The target is a cupin domain-containing protein from Acidobacteriota: MSSLPRLYQWDEIALEKVTEMVARKVVVGDREMLAQVYLKQGTLVPLHEHESEQMTYVLQGALRFLVDGEELTVREGEVLRIPGHRAHQVVALEDTFVLGVFSPVRNAVTA

The starting antibody Fv, numbered sequentially along each chain, is: VH: EVQLVESGGGLVQPGGSLRLSCAASEFSLSDYRMSWVRQAPGKGLEWVSVIFHDGRIKYADSVKGRFTISRDNSKNTLYLQMNSLRAEDTGVYYCARLDLSQLDYWGQGTLVTVSS VL: DIQMTQSPSSLSASVGDRVTITCQASQDIFLALNWYQQKPGKAPKLLIFDADKLETGVPSRFSASGSGTDFTFTISSLQPEDIATYYCHQGLFYPQTFGQGTRLEIK

This is the structural model for those sequences.
């Protein structure tokens, strides 16, 4: 089943409301996953870490990351790569839309 | 149970050097961030240094350039090399494990006394 | 650098009393505030992390709350074994910083 090609259309995937401030759509492969994530201005994703390497592509808006205590602002058109097991916290500086890429596949996450 | 055991403290003259060790058991040092925290007699806690999973290091300004944190993963041991010691470095030195932002396990400490 | 200011610096209370300690950060640390107990001659012990979460094995009479810059630690009914110095701590920013401590004594 998982070895067959499958076409996904983002507009046909139901938006999952994770919190009042965060919503997402997820496509999961064998080795990676893609997440479209919507964050309202002021959203805090508290400090966390995971095995998966993460690439956060900001399509609209801006995010402030703290990665092991170092502050980084990621704006529209930019991508932040976070190595696996690197602790990070995120604050949305404005209403923000991102494409998150995770490898390996990550259990249920917001950012 | 997780244990952290510090050793290597003692009496040393100003300008001298001392190397502290912290032996860890029941977890691998390579999987965690590790910190040194010190406490001058009758005073509060002061963070000294951290070493991250990938070997990145940070120091308090008061020790930068004089102290070196390191680890030997094969011995599961954390070290603090203290050079150019000053009277204000006197205190109990704790080795502690950092989980995200909290220090979840601490050793019992080793006393360093810097005195003429 | 983030300064952590605890109040009070010392406190005397009777067994059974409700004890409250406050901690103020000089800038927003969100939820990343920890509380430690240090008994005389002993190493500090983590009691509460992420502002309000109890570490495993910590008695339920201990609790905490807060976010941003203002945080509160409470012992609902003081016990004789709670004599200690209590520290708040932030480890989100570097240098990591502790409050100056609150020494708790029994009347």
């Amino acid at each position: 089943m998982s070895s067959l090609p499958r076409l996904y259309q983002w507009d046909e995937i139901a938006l999952e409301k994770v919190t009042e401030m965060v919503a997402r759509k997820v496509v999961v492969g064998d080795r990676e996953m893609l997440a479209q994530v919507y964050l309202k201005q002021g959203t805090l994703v508290p400090l966390h870490e995971h095995e998966s390497e993460q690439m956060t592509y900001v399509l609209q808006g801006a995010l402030r990351f703290l990665v092991d205590g170092e502050e980084l602002t990621v704006r529209e058109g930019e991508v932040l790569r976070i190595p696996g097991h690197r602790a990070h916290q995120v604050v949305a500086l404005e209403d923000t839309f991102v494409l998150g890429v995770f490898s390996p596949v990550r259990n249920a996450v917001t950012a | 149970e997780v244990q952290l055991v510090e050793s290597g403290g003692g009496l040393v003259q100003p300008g001298g050097s001392l190397r502290l060790s912290c032996a860890a058991s029941e977890f691998s040092l390579s999987d965690y961030r590790m910190s040194w925290v010190r406490q001058a007699p009758g005073k509060g806690l002061e963070w000294v240094s951290v070493i991250f999973h990938d070997g990145r290091i940070k120091y308090a300004d008061s020790v930068k350039g004089r102290f070196t944190i390191s680890r030997d993963n094969s011995k599961n041991t954390l070290y603090l090399q203290m050079n150019s010691l000053r009277a204000e470095d006197t205190g109990v030195y704790y080795c502690a494990r950092l989980d995200l932002s909290q220090l979840d396990y601490w050793g019992q400490g080793t006393l360093v006394t810097v005195s003429s | 650098d983030i300064q952590m200011t605890q109040s009070p610096s010392s406190l005397s209370a009777s067994v059974g009393d409700r004890v409250t300690i406050t901690c103020q950060a000089s800038q927003d640390i969100f939820l990343a505030l920890n509380w430690y107990q240090q008994k005389p001659g002993k190493a500090p012990k983590l009691l509460i992390f992420d502002a309000d979460k109890l570490e495993t094995g910590v008695p339920s009479r201990f609790s905490a709350s807060g976010s941003g810059t203002d945080f509160t630690f409470t012992i609902s009914s003081l016990q004789p074994e709670d004599i200690a110095t209590y520290y708040c701590h932030q480890g989100l920013f570097y240098p990591q910083t502790f409050g100056q401590g609150t020494r708790l004594e029994i009347k």

All structures and outcomes here are computed predictions, and none has been confirmed by experiment.

What follows from changing heavy-chain arginine 33 to asparagine, leucine 100 to lysine and serine 101 to methionine?

The mutant ranks far worse than the start, which remains the current lead. Originally, heavy-chain Arg33 forms a salt bridge with target Glu49, and heavy-chain Leu100 rests against target Leu47, His48 and Glu49. Disturbing both may be costly, but the mutant cannot be placed reliably.

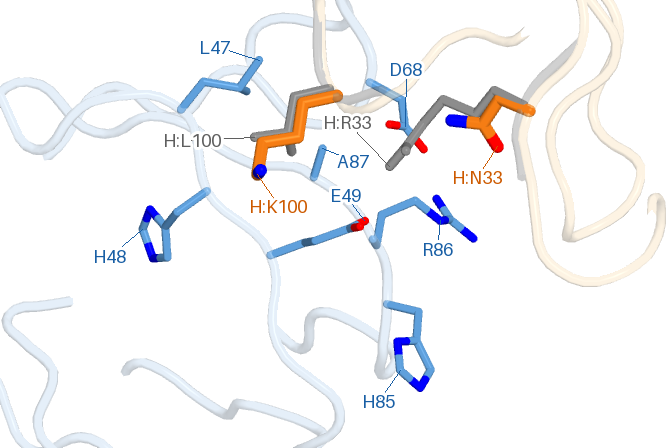
Heavy-chain leucine 100 to lysine and arginine 33 to asparagine are overlaid on the starting pose near target Leu47 and Glu49, with old side chains gray, new ones orange and target residues blue. Only one of the repeated predictions is pictured each time, with dashes for its possible hydrogen bonds; the text follows the consensus of the predictions, so the two can differ.

What about heavy-chain arginine 33 to leucine and phenylalanine 52 to valine, with light-chain tyrosine 94 to valine?

Predicted binding is far weaker, so the start is kept. Leucine cannot form the salt bridge to target Glu49, and valine lacks the ring that lies against target Asp68. These are only plausible causes, since no dependable pose emerges.

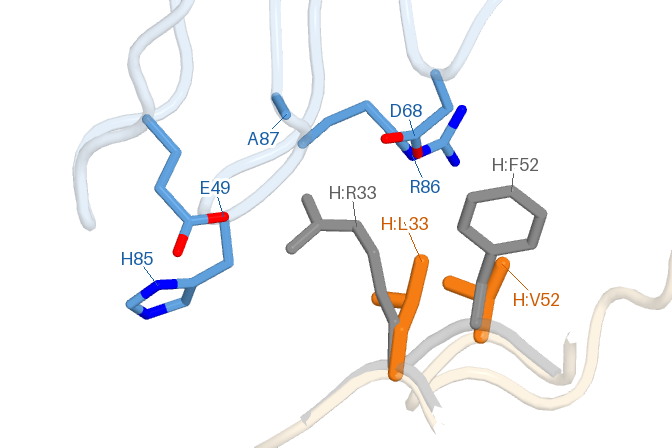
Heavy-chain arginine 33 to leucine and phenylalanine 52 to valine, overlaid on the starting pose near target Glu49 and Asp68.

How does heavy-chain histidine 53 to alanine fare alongside light-chain leucine 92 to serine?

It ranks about the same and is not adopted. Light-chain Ser92 trades packing against target Leu47, Leu66 and Gln89 for a hydrogen bond to Gln89. New contacts, including a salt bridge from light-chain Asp28 to target Arg64, may offset the loss.

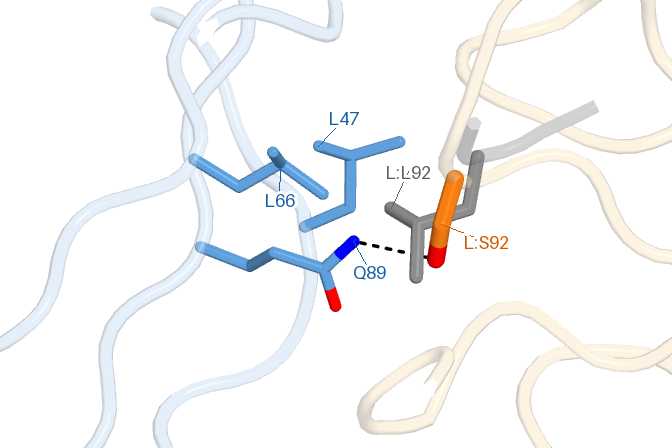
Light-chain leucine 92 to serine, with target Leu47, Leu66 and Gln89.

What do light-chain alanine 32 to asparagine and glutamate 55 to glutamine do?

This mutant ranks better and becomes the current lead. Where alanine made no lasting contact, the longer, polar light-chain Asn32 hydrogen-bonds to target Gln89. That bond is the likelier explanation, as light-chain residue 55 has no stable target contact in either form, though neither substitution is tested alone.

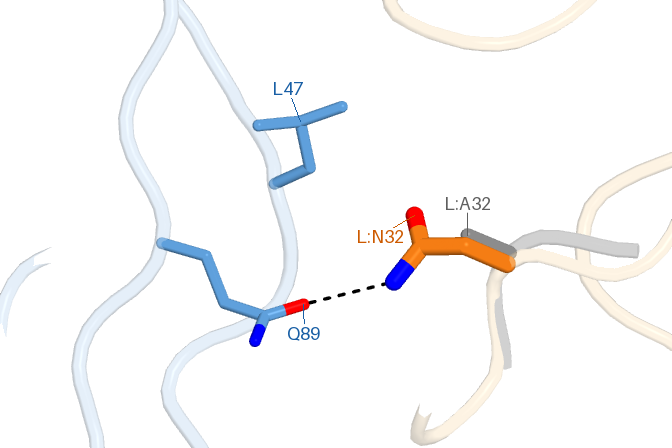
Light-chain alanine 32 to asparagine, with target Leu47 and Gln89.

What happens with heavy-chain aspartate 99 to tyrosine, plus light-chain leucine 31 to isoleucine and leucine 92 to histidine?

The mutant is predicted to bind more tightly, and all three substitutions carry forward. Heavy-chain Tyr99 gains contact with target Glu49, while light-chain Ile31 reaches target Pro46 as well as Leu44. Light-chain His92 leaves target Leu47, keeps Leu66 and hydrogen-bonds to Glu71, so a polar ring may suit this mixed greasy and acidic patch. Heavy-chain Asp54 gains a salt bridge to target Arg86, while heavy-chain Arg33 loses its links to target Glu49, Asp68 and His85.

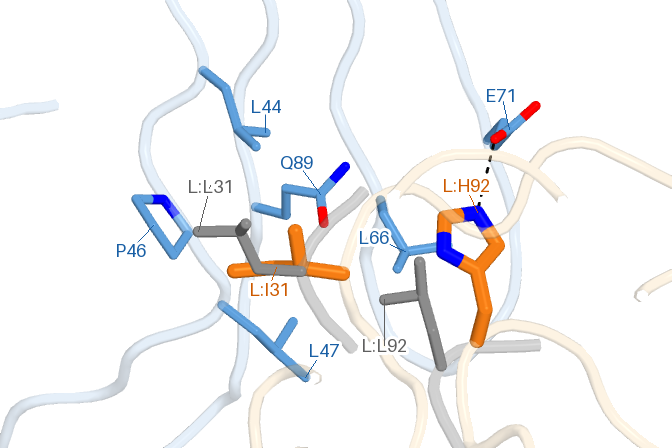
Light-chain leucine 92 to histidine and leucine 31 to isoleucine, with target Leu44, Pro46, Leu66 and Glu71.

And heavy-chain histidine 53 to lysine, with light-chain isoleucine 29 to valine and phenylalanine 30 to tyrosine?

Predicted binding is stronger, making this the current lead. Heavy-chain Lys53 keeps the hydrogen bond to the backbone of target His85 and adds a salt bridge to Glu49, from which heavy-chain Tyr99 recedes. Light-chain Tyr30 still covers target Gln89 and Val91 and now hydrogen-bonds to Arg64; light-chain Val29 makes no persistent contact. The gain may come from adding polar bonds while preserving existing ones and the aromatic packing.

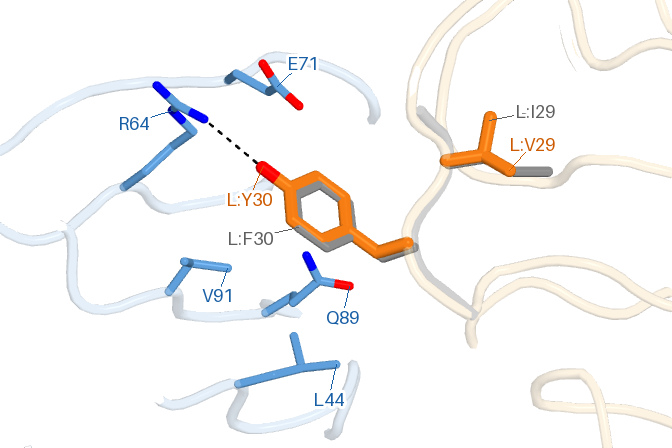
Light-chain phenylalanine 30 to tyrosine and isoleucine 29 to valine, with target Arg64, Gln89 and Val91.

Where does heavy-chain aspartate 54 to tyrosine rank when joined by light-chain tyrosine 30 to asparagine and histidine 92 to glycine?

Far worse than the current lead, which stays. Heavy-chain Tyr54 engages target His85 but gives up the Arg86 salt bridge. Light-chain Asn30 loses target Arg64 and Val91, and light-chain Gly92 has no side chain to reach target Glu71. A restored bridge from heavy-chain Arg33 to target Glu49 apparently cannot compensate.

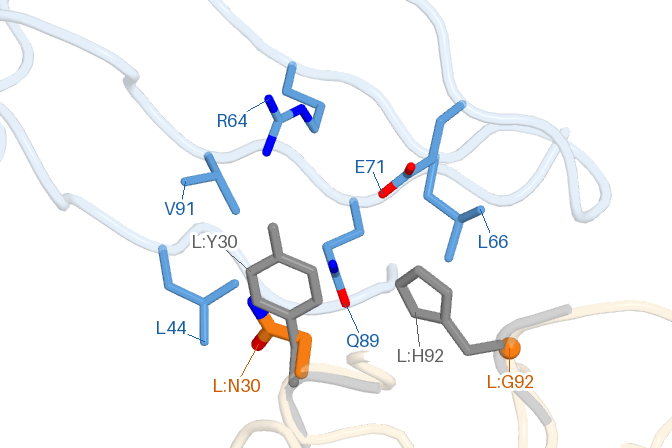
Light-chain tyrosine 30 to asparagine and histidine 92 to glycine, with target Arg64, Leu66, Glu71 and Val91.

What comes of heavy-chain lysine 53 to tyrosine and leucine 98 to glutamine, with light-chain histidine 92 to leucine?

The mutant is predicted to bind much more weakly and is dropped. Heavy-chain Tyr53 bonds to the target backbone from Gly84 to Arg86 but has no charge for Glu49. Light-chain Leu92 regains target Leu47 but cannot hydrogen-bond to Glu71. Those acidic partners may matter more, although heavy-chain Gln98 could act indirectly.

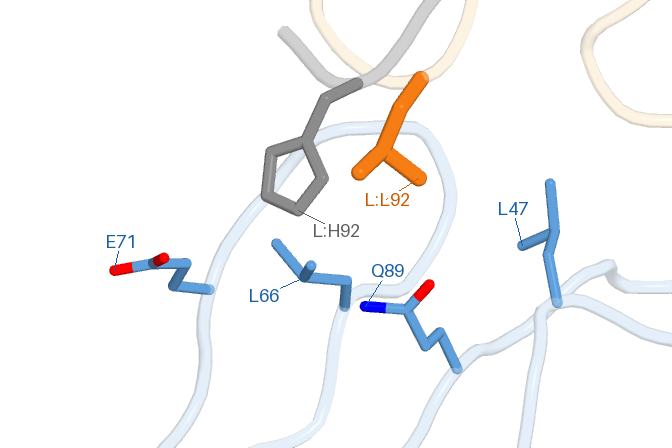
Light-chain histidine 92 to leucine, with target Leu47, Leu66 and Glu71.

How do heavy-chain lysine 53 to arginine and light-chain tyrosine 30 to glycine fare?

They rank far worse and are not kept. Arginine preserves the charge facing target Glu49 but changes its shape, while glycine removes the ring covering target Gln89 and Val91. Either could be responsible, and the pose is too uncertain to tell.

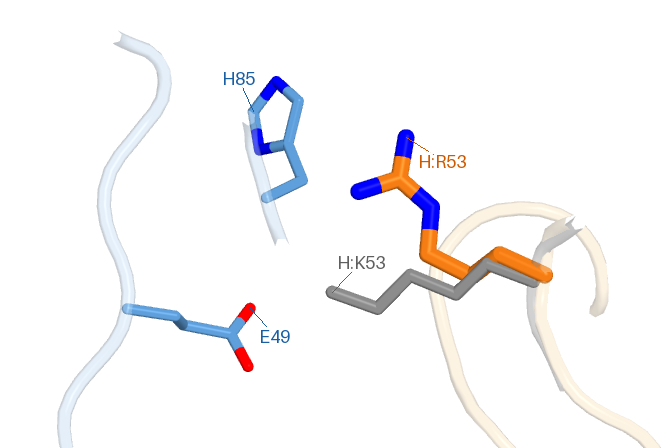
Heavy-chain lysine 53 to arginine, overlaid on the current lead's pose near target Glu49 and His85.

What is the effect of heavy-chain phenylalanine 52 to histidine and serine 101 to lysine, with light-chain histidine 92 to valine?

Predicted binding is weaker, and the current lead stands. Heavy-chain His52 loses contact with target Asp68, and light-chain Val92 keeps target Leu66 without the bond to Glu71. These losses seem to outweigh gains such as heavy-chain Lys101 lying against target Leu47.

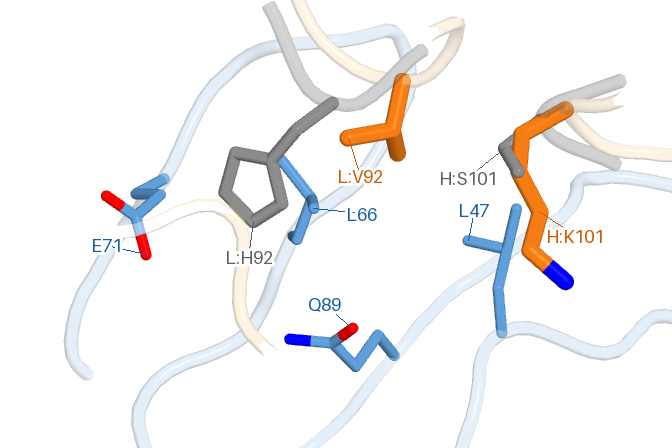
Light-chain histidine 92 to valine and heavy-chain serine 101 to lysine, with target Leu47, Leu66 and Glu71.

What about heavy-chain arginine 33 to leucine and leucine 100 to isoleucine, with light-chain phenylalanine 93 to valine?

This mutant ranks far worse and is set aside. Heavy-chain Ile100, branched differently from leucine, loses target His48, and the smaller light-chain Val93 loses target Glu71. The bond from light-chain Tyr30 to target Arg64 also goes. Heavy-chain Arg33 was only grazing target Ala87, so contacts say little about its role.

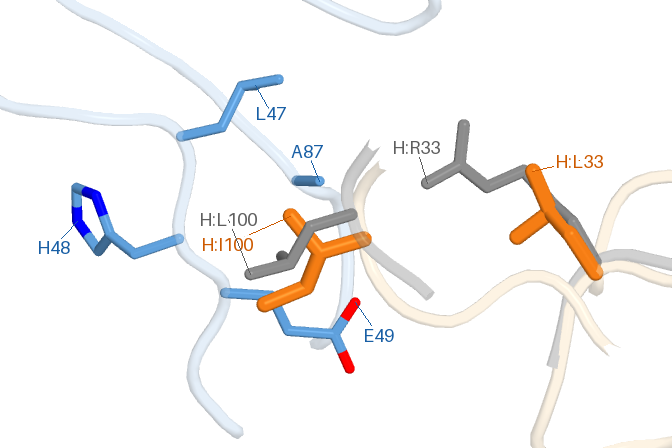
Heavy-chain leucine 100 to isoleucine and arginine 33 to leucine, with target Leu47, His48, Glu49 and Ala87.

What results from heavy-chain phenylalanine 52 to serine and arginine 56 to lysine?

Much weaker predicted binding leaves the current lead in place. Both substitutions loosen the hold on target Asp68: serine only brushes it, and lysine loses the salt bridge while staying near the like charge of target Arg86. Keeping the positive charge does not preserve that bridge here.

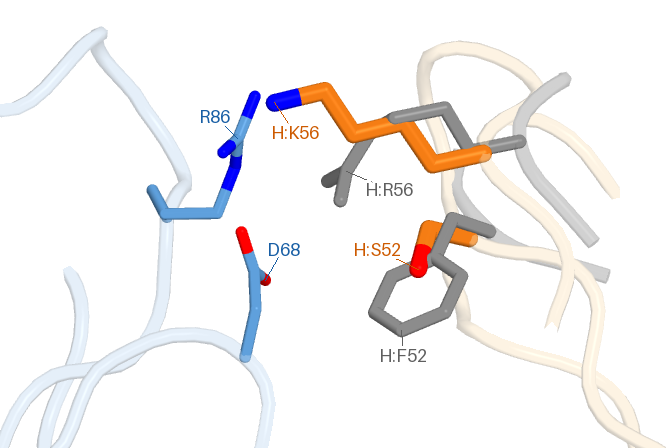
Heavy-chain arginine 56 to lysine and phenylalanine 52 to serine, with target Asp68 and Arg86.

How does the Fv respond to heavy-chain lysine 58 to aspartate and tyrosine 99 to threonine, with light-chain tyrosine 94 to glutamate?

It ranks far worse, and nothing carries forward. Heavy-chain Asp58 forfeits the salt bridge to target Glu70. Light-chain Glu94 exchanges packing against target Asp68 and Gly69 for a backbone hydrogen bond to Gly69. Two new negative charges probably suit this acidic stretch poorly.

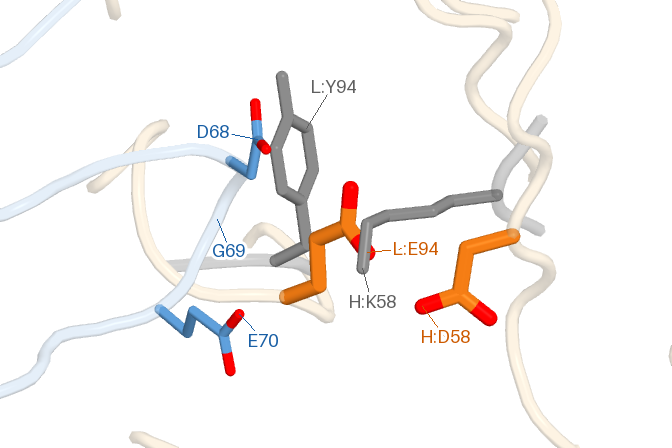
Light-chain tyrosine 94 to glutamate and heavy-chain lysine 58 to aspartate, with target Asp68, Gly69 and Glu70.

What if heavy-chain arginine 56 to tyrosine accompanies light-chain histidine 92 to arginine?

The mutant is predicted to bind far more weakly and is discarded. Tyrosine cannot make the salt bridge to target Asp68, and arginine may fit poorly beside target Leu66 despite its charge complementing Glu71. Without a trustworthy pose, this remains conjecture.

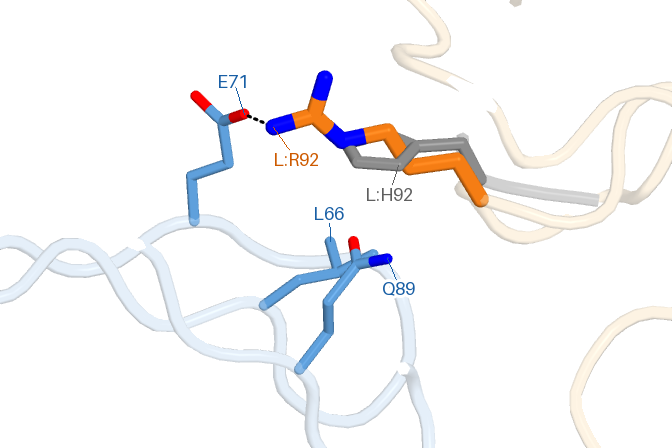
Light-chain histidine 92 to arginine, with target Leu66, Glu71 and Gln89.

And heavy-chain arginine 56 to glutamate and tyrosine 99 to valine, with light-chain isoleucine 31 to leucine?

The combination ranks far worse, so the current lead holds. Heavy-chain Glu56 puts a like charge beside target Asp68, probably turning attraction into repulsion. Light-chain Leu31 retains target Leu44 and Pro46, but light-chain Tyr30 switches its hydrogen bond from target Arg64 to Glu71, and light-chain His92 loses its own.

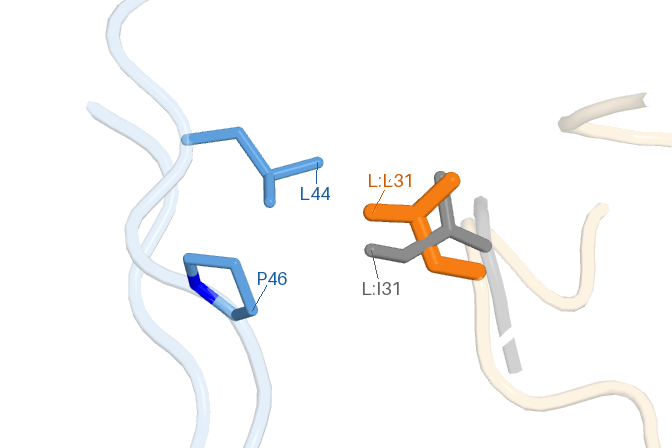
Light-chain isoleucine 31 to leucine, with target Leu44 and Pro46.

What do heavy-chain serine 101 to arginine and light-chain tyrosine 30 to valine do?

Predicted binding is far weaker, and neither is kept. Valine lacks the hydroxyl for target Arg64 and the ring for Gln89 and Val91, while arginine might crowd target Leu47. No reliable placement is available to check either idea.

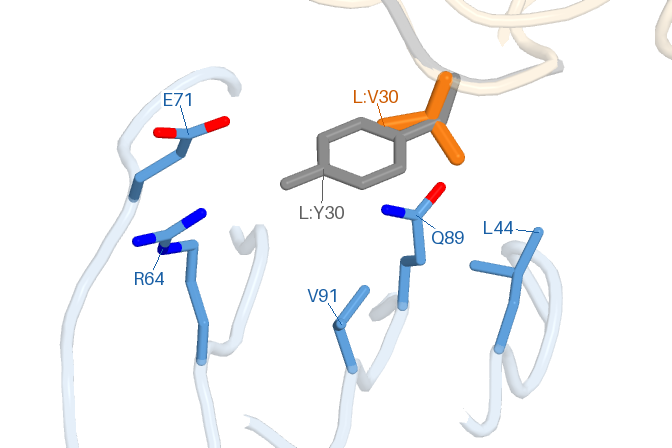
Light-chain tyrosine 30 to valine, overlaid on the current lead's pose near target Arg64, Gln89 and Val91.

The best design overall is the sixth mutant, which ranks far better than the start and has a confidently predicted interface. It carries heavy-chain Lys53 and Tyr99 with light-chain Val29, Tyr30, Ile31, Asn32, Gln55 and His92: VH: EVQLVESGGGLVQPGGSLRLSCAASEFSLSDYRMSWVRQAPGKGLEWVSVIFKDGRIKYADSVKGRFTISRDNSKNTLYLQMNSLRAEDTGVYYCARLYLSQLDYWGQGTLVTVSS VL: DIQMTQSPSSLSASVGDRVTITCQASQDVYINLNWYQQKPGKAPKLLIFDADKLQTGVPSRFSASGSGTDFTFTISSLQPEDIATYYCHQGHFYPQTFGQGTRLEIK

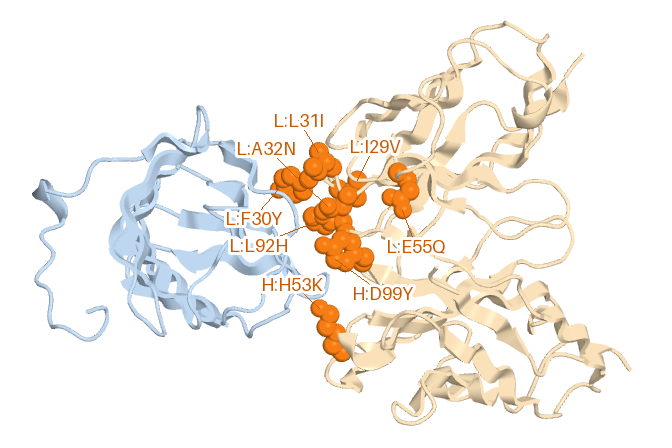
The whole final complex, with the target pale blue, the binder pale orange and side chains that differ from the start as orange spheres.

Because every mutant combines substitutions, preferences at single positions are inferred. On the heavy chain, the predictions favor complementary charges: Lys53, Arg56 and Lys58 for target Glu49, Asp68 and Glu70 respectively, and heavy-chain Asp54 for target Arg86. Packing comes from the ring of heavy-chain Phe52 against target Asp68, and from heavy-chain Leu100 along target Leu47 to Glu49.

On the light chain, they favor rings that both pack and hydrogen-bond: Tyr30 at target Arg64, Gln89 and Val91, and light-chain His92 at target Leu66 and Glu71. Light-chain Ile31 supplies hydrophobic contact, Asn32 an amide for target Gln89, and light-chain Phe93 and Tyr94 aromatic cover for the acidic stretch. The predictions disfavor shrinking these aromatic side chains, removing the final design's salt bridges, or placing negative charge near target Asp68 and Glu70.